# Recognition of Leptopilina protein C10 by a minibinder

The target is protein C10 from Leptopilina.

Target sequence: MTTFSCTPESAKAILTDVLAALNAPENIQKMSVAKENSGNEMLKMMQFVFPIVTQIQMEVLRKYGFPEGREGTVQFAQLIRTLEREDSEILRLHNQVRQHFLPHIPVDTSAEASL

Starting binder: GKKKEARKRFKKLAKKVEKLPGDPGKIDKKFEKFDKFVEDNYDDEYMKILALLAFEDYFELLLEAAKKKQ

Predicted structure:
């Protein structure tokens, strides 16, 4: 099967589970060390933090029938970017996930950009 | 495929960001540096796609921040 699809309700459930996993104490600890090594620099966040986030997403997705490994993670990433254009709750949840690995933008609006 | 499409979208977006006036926080905005990073730091094609999608997200944030400064 080449394409996996889910409803907006399933997407919200998955994103909620991903956030719960990211916020678990052991994962917060791992990411805290990685974030310190990254210094709010995009490429260092991608080197040190992003692989941790991706692994957690992949493990959560196993429960929802996505293809194994990073292929399923890619499918989910693309699906969410389509769904969030039409669903503000999906956008809000997805922004919280992205906050774990995207650096803060050092302008007046950084706090306002955290939807 | 999916990697080429993501790379194209990111390249177009990076060109828009590069043309913005000023330097918002002295953030590196060169497409070539980010493209090289993807090829050098990941050997799994799906990870490369995921990274390109994240770069697209990041550059959208840079573009939005610059709009508010106009």
């Amino acid at each position: 099967m080449t394409t996996f699809s889910c409803t907006p309700e399933s997407a919200k459930a998955i994103l909620t589970d991903v956030l719960a996993a990211l916020n678990a104490p052991e994962n917060i600890q791992k990411m805290s060390v990685a974030k310190e090594n990254s210094g709010n620099e995009m490429l260092k966040m991608m080197q040190f933090v992003f692989p941790i986030v991706t692994q957690i997403q992949m493990e959560v997705l196993r429960k929802y029938g996505f293809p194994e490994g990073r292929e399923g993670t890619v499918q989910f990433a693309q699906l969410i970017r389509t769904l969030e254009r039409e669903d503000s709750e999906i956008l809000r949840l997805h922004n919280q996930v992205r906050q774990h690995f995207l650096p803060h933008i050092p302008v007046d609006t950084s706090a306002e950009a955290s939807l | 495929g999916k990697k080429k499409e993501a790379r194209k979208r990111f390249k177009k977006l990076a060109k828009k960001v590069e043309k913005l006036p000023g330097d918002p926080g002295k953030i590196d905005k060169k497409f070539e540096k980010f493209d090289k990073f993807v090829e050098d730091n990941y050997d799994d094609e799906y990870m490369k796609i995921l990274a390109l999608l994240a770069f697209e997200d990041y550059f959208e944030l840079l573009l939005e921040a610059a709009k508010k400064k106009q």

All structures and effects described here are computational predictions, and none has been confirmed by experiment.

## The binder's third helix and its neighbours

The first design is K33H+D44I+A54Q+D57S. Originally, binder Lys33 touches target Leu43, Ala54 sits against target Met46 and Phe50, and Asp44 and Asp57 form salt bridges, with target Arg70 and with Arg81 and Arg98 respectively. Predicted binding is greatly reduced. Both acids are gone, although Ser57 hydrogen-bonds to Arg98, and Gln54 reaches target Phe101. Lost charge pairing and an amide in nonpolar surroundings may both contribute.

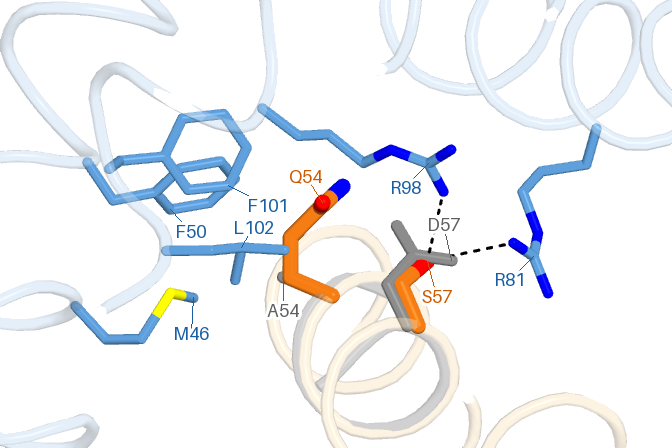
A54Q and D57S near target Met46, Phe50, Arg81 and Arg98, with old side chains gray, new ones orange and target residues blue. The close-ups each come from a single predicted structure, whose polar contacts are dashed; only those that persist from model to model count as bonds in the text.

K33E+F37M+Y58Q+L61S alters binder Lys33 again, with Phe37, which covers target Leu43, Met46 and Gln47; Tyr58, which meets target Met42, Pro103 and Ile105; and Leu61, also on Ile105. The design is predicted to bind much more weakly. Met37 misses Leu43, Gln58 leaves Pro103, and Ser61 only grazes Ile105. Removing two rings probably leaves this hydrophobic surface poorly covered.

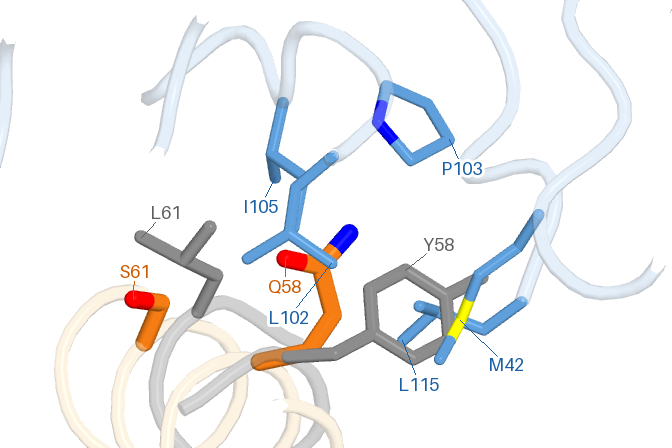
Y58Q and L61S beside target Met42, Pro103 and Ile105.

In D44W+Y46I+A51L+L62V, the binder gives up Asp44, the partner of target Arg70; Tyr46, lying across target Arg70, Glu71 and Val74; Ala51, just short of target Met46 and Phe50; and Leu62, on target Ile105. By the model, it is far less likely to bind. No reliable pose emerges, so contacts cannot identify the cause.

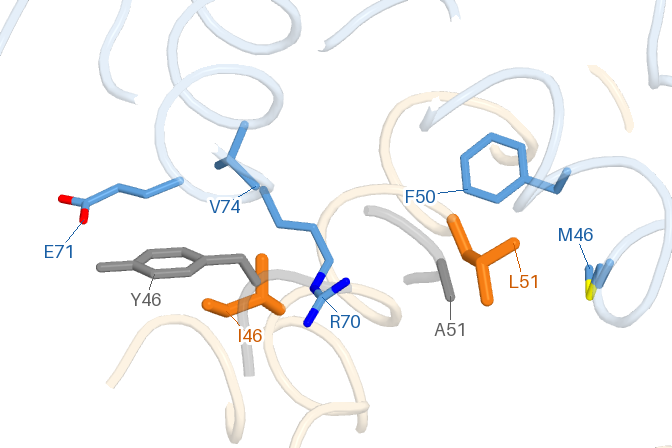
Y46I and A51L with target Met46, Phe50, Arg70 and Val74.

A51E+L53A+A54M+Y58Q replaces both binder alanines facing target Met46 and Phe50, along with Leu53, which rests on target Arg81, and Tyr58 at the Met42 patch. The modelled interface deteriorates sharply. Placement is again uncertain, though charge and bulk may suit the alanine sites poorly. The starting binder remains the current lead.

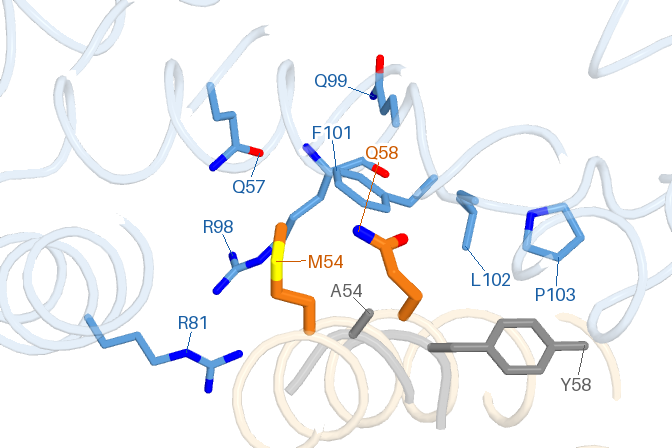
A54M and Y58Q with target Arg81, Arg98, Phe101 and Leu102.

## The first loop and second helix

P21V+G22K changes two binder loop residues that have no lasting contact with the target. Predicted binding is improved, and this design becomes the current lead. Neither new residue makes a steady contact, so direct interactions do not explain the gain. Replacing proline and glycine could alter the loop's preferred shape.

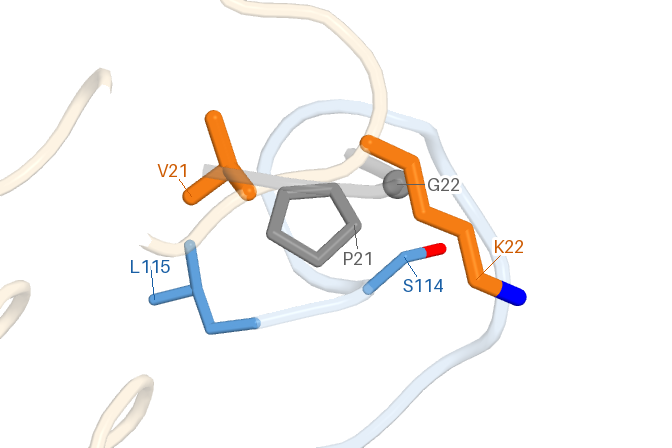
P21V and G22K with target Ser114 and Leu115.

Next comes K30A+F34L+Y42K+L53A. In the current lead, binder Lys30 brushes target Glu112, Phe34 packs against target Met42 and Leu43, Tyr42 hydrogen-bonds to the target's Met46 backbone, and Leu53 meets target Arg81. The design is predicted to bind far more weakly. The first three positions disengage and Ala53 scarcely reaches Arg81, suggesting a cumulative loss of packing and hydrogen bonding.

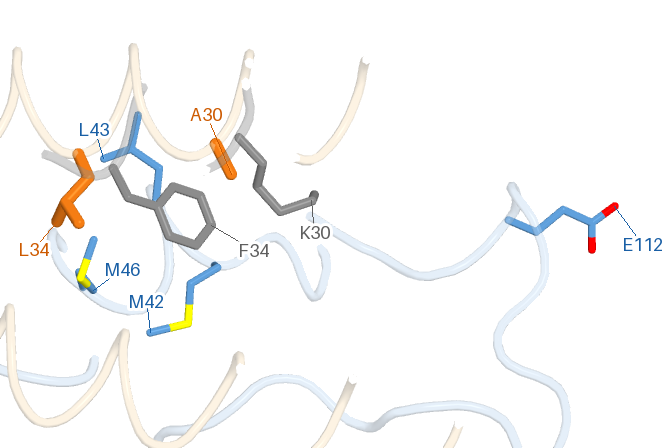
K30A and F34L near target Met42, Leu43 and Glu112.

V21K+K22T+F34I+Y58L revisits the non-contacting loop pair and makes both binder rings beside target Met42 aliphatic. The modelled interface deteriorates markedly. Ile34 hardly touches Met42, and Leu58 keeps target Met42 and Ile105 but loses Pro103. Hydrophobicity alone may not replace a ring's reach, although the loop mutations could also matter.

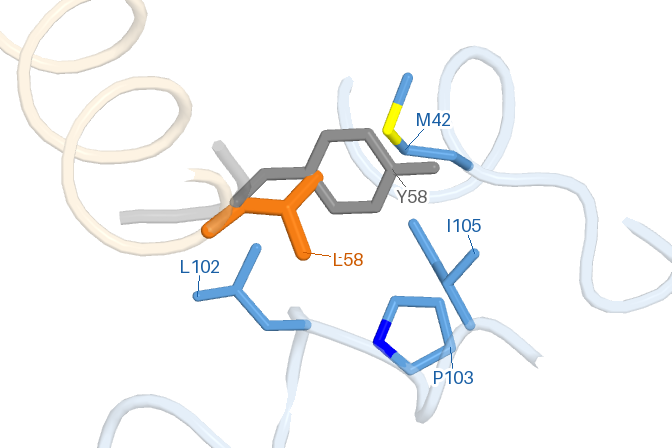
Y58L beside target Met42, Pro103 and Ile105.

K2S+K22F+K30R+A51I replaces binder Lys2, hydrogen-bonded to target Gln78; the free Lys22; Lys30, near target Glu112; and Ala51, near target Met46 and Phe50. Predicted binding is strongly reduced. Ser2 loses Gln78, Arg30 skims target Leu43, and Ile51 presses on Phe50 while binder Phe34 leaves target Met42. Extra bulk at position 51 may displace neighbouring packing.

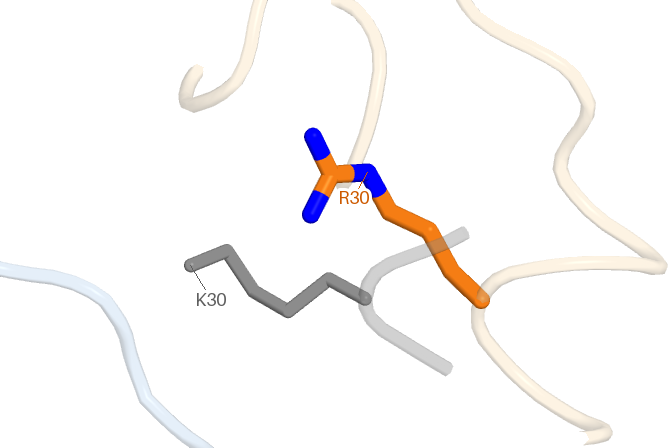
K30R, with the old binder laid onto the new pose and no target residue close enough to draw.

F34I+A66Y exchanges the binder ring on target Met42 and Leu43 and enlarges Ala66, which has no steady partner. This design is less likely to bind, by the model. Ile34 contacts target Leu115 instead, and Tyr66 reaches target Ala111. These contacts with the target's tail apparently fail to offset those lost on its helix.

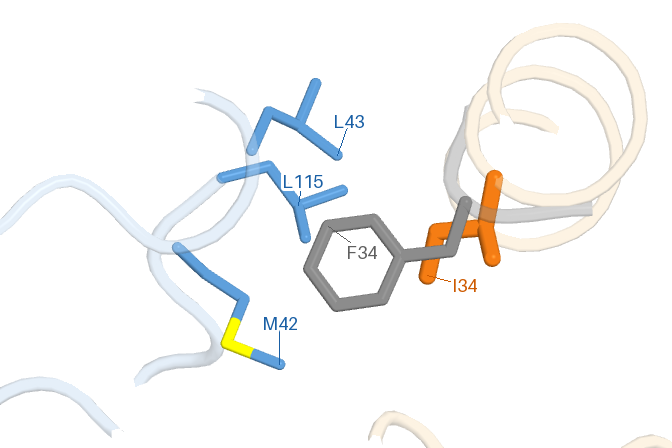
F34I with target Met42, Leu43 and Leu115.

## The target's arginine pair and C-terminal tail

K26Y+L53H+Y58F+A65V alters binder Lys26 on target Glu112, Leu53 on target Arg81, Tyr58 at the Met42 patch, and Ala65 at the edge of target Ile105. Much weaker binding is predicted. Yet Tyr26 and Phe58 retain their partners and add target Leu115, His53 stays on Arg81, and Val65 packs against Ile105. The contacts offer no clear explanation.

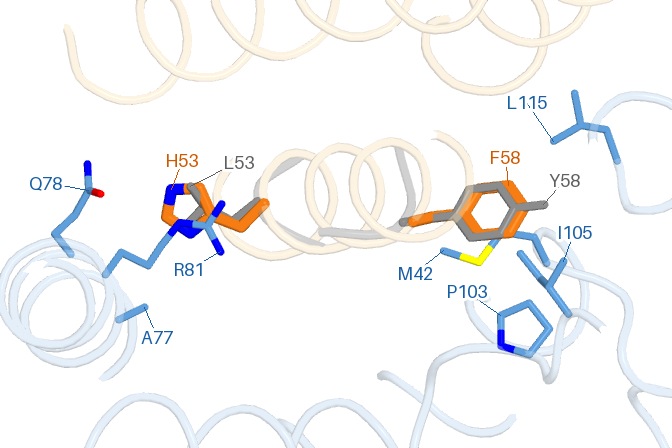
Y58F and L53H near target Met42, Arg81, Pro103 and Ile105.

Y58R+A66V changes the binder tyrosine spanning target Met42, Pro103 and Ile105, plus the unengaged Ala66. The modelled interface deteriorates. Arg58 keeps those partners and hydrogen-bonds to the target backbone at Pro103 and Ser114, while Val66 grazes target Ala111. Binder Leu61, however, loses target Leu102 and Ile105. A charged side chain may fit this nonpolar patch poorly despite its hydrogen bonds.

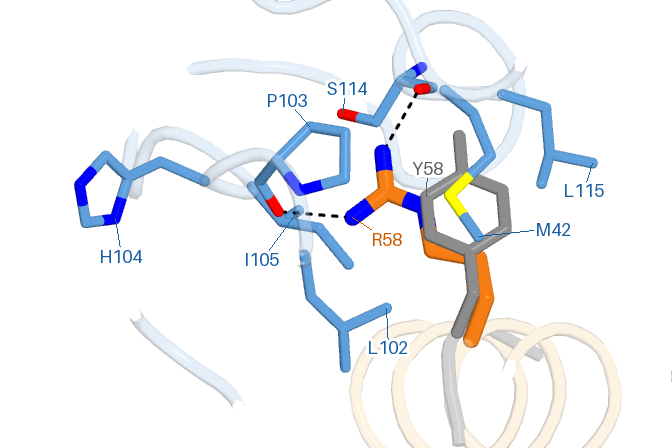
Y58R with target Met42, Pro103, Ile105 and Ser114.

K22H+A54W+A66F+K69W puts rings at binder Lys22 and Ala66, both without steady contacts; Ala54, against target Met46, Phe50 and Phe101; and Lys69, just touching target Val107. Predicted binding falls steeply. Trp54 extends to target Met42 and Leu102, His22 hydrogen-bonds to target Glu112, and the other rings settle on the tail. Added contacts do not account for this, but tryptophan may overcrowd position 54.

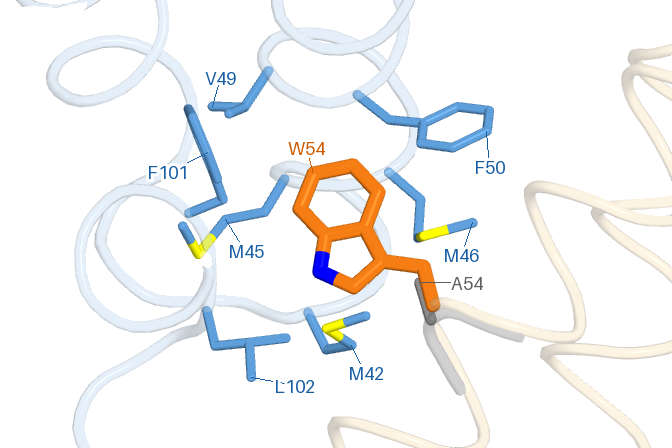
A54W among target Met42, Met46, Phe50, Phe101 and Leu102.

K2Y+V21I+D57Q+L62V affects binder Lys2 at target Gln78, loop residue Val21, Asp57 between target Arg81 and Arg98, and Leu62 on target Ile105. The design is predicted to bind more weakly. Ile21 and Val62 gain tail contacts, while Tyr2 touches Gln78 without a hydrogen bond. Gln57, like serine earlier, hydrogen-bonds to Arg98 but cannot form salt bridges, a plausible cost. The P21V+G22K design remains the current lead.

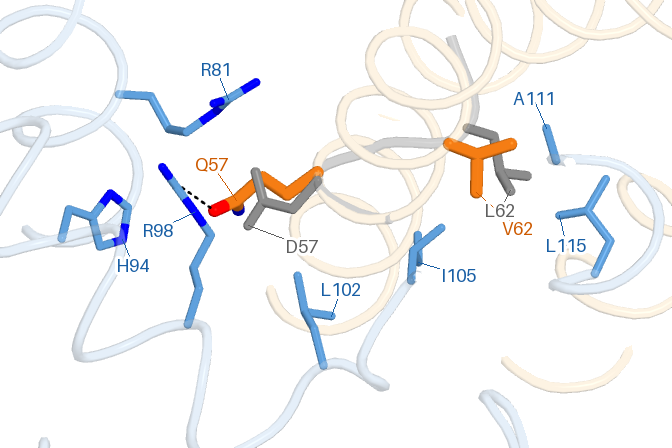
D57Q and L62V near target Arg81, Arg98, Ile105 and Leu115.

## The second helix and the polar rim

K30V+F34Y+M47Q+L61Q replaces binder Lys30, near target Glu112; Phe34, on target Met42 and Leu43; Met47, against target Phe50, Pro51, Thr54 and Arg70; and Leu61, on target Leu102 and Ile105. The design is predicted to bind more tightly and becomes the current lead. Gln47 hydrogen-bonds to Thr54 and Arg70, Tyr34 preserves the ring's contacts, and Val30 meets target Leu115. Gln61 makes only light contact, and binder Asp44 loses its salt bridge. Glutamine plausibly suits the polar partners of position 47, but no mutation can be credited alone.

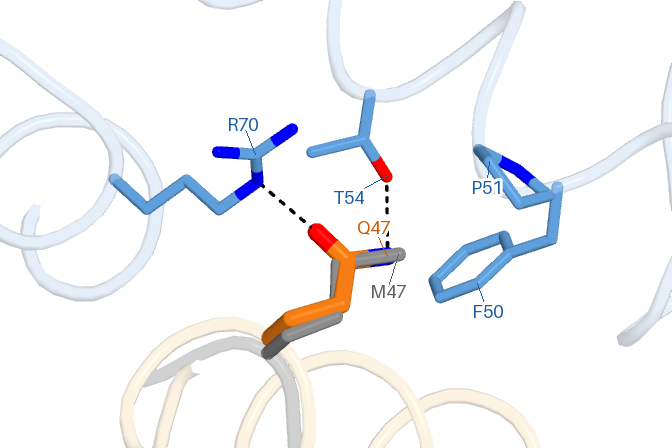
M47Q beside target Phe50, Pro51, Thr54 and Arg70.

Y34Q+F37L removes the binder rings that together cover target Met42, Leu43, Met46 and Gln47. By the model, binding becomes much less likely. Both replacements contact only Leu43, and the return of binder Asp44's salt bridge does not rescue the design. Broad aromatic coverage of this target helix appears important.

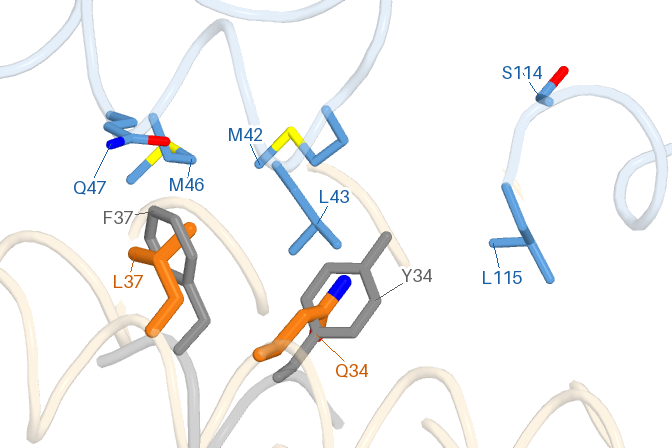
F37L and Y34Q with target Met42, Leu43, Met46 and Gln47.

K2L+N41F changes binder Lys2, hydrogen-bonded to target Gln78, and Asn41, which just reaches target Gln47. Predicted binding is essentially unchanged, so the current lead stays. Leu2 and Phe41 pack against their respective glutamines. The lysine's hydrogen bond may be dispensable, or the new packing may compensate.

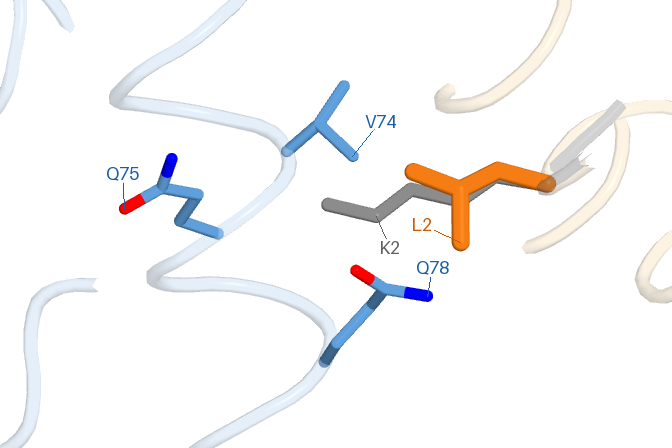
K2L near target Val74, Gln75 and Gln78.

## What the target wants from a binder

The best design carries P21V+G22K and K30V+F34Y+M47Q+L61Q. It has a confidently modelled interface and is predicted to bind much more tightly than the starting binder.

Final binder: GKKKEARKRFKKLAKKVEKLVKDPGKIDKVFEKYDKFVEDNYDDEYQKILALLAFEDYFEQLLEAAKKKQ

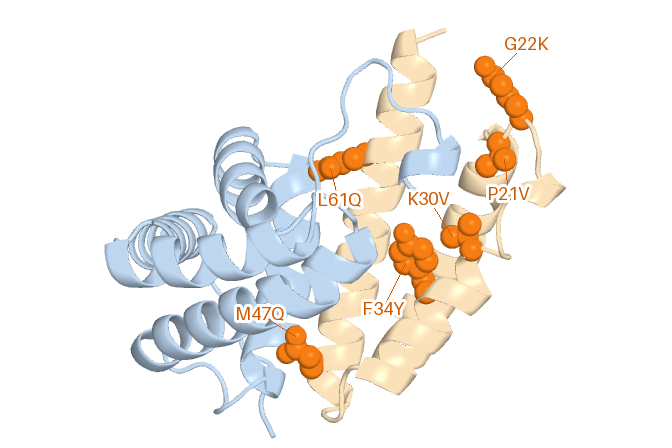
The final complex, with the target pale blue, the binder pale orange and side chains that differ from the start as orange spheres.

The predictions favor aromatic residues at binder positions 34, 37 and 58, covering target Met42, Leu43, Met46, Pro103 and Ile105. Phenylalanine or tyrosine serves at 34, while every design replacing Phe37 or Tyr58 fares worse. Binder positions 51 and 54, facing target Met46 and Phe50, appear best left as alanine. Binder Tyr46, Leu50 and Phe55 supply further packing in both the starting and final complexes.

At the rim, the predictions favor binder Asp57 against target Arg81 and Arg98, with Leu53 alongside, and binder Gln47 against target Thr54 and Arg70. The salt bridge from binder Asp44 seems expendable. The binder's Val21 and Lys22 are favored as a pair, for reasons that remain unclear.

The changes to avoid are stripping the rings, enlarging those alanines, neutralizing Asp57 and trading central packing for contacts with the target's tail. Because mutations always come in combination, each preference is an inference from whole designs.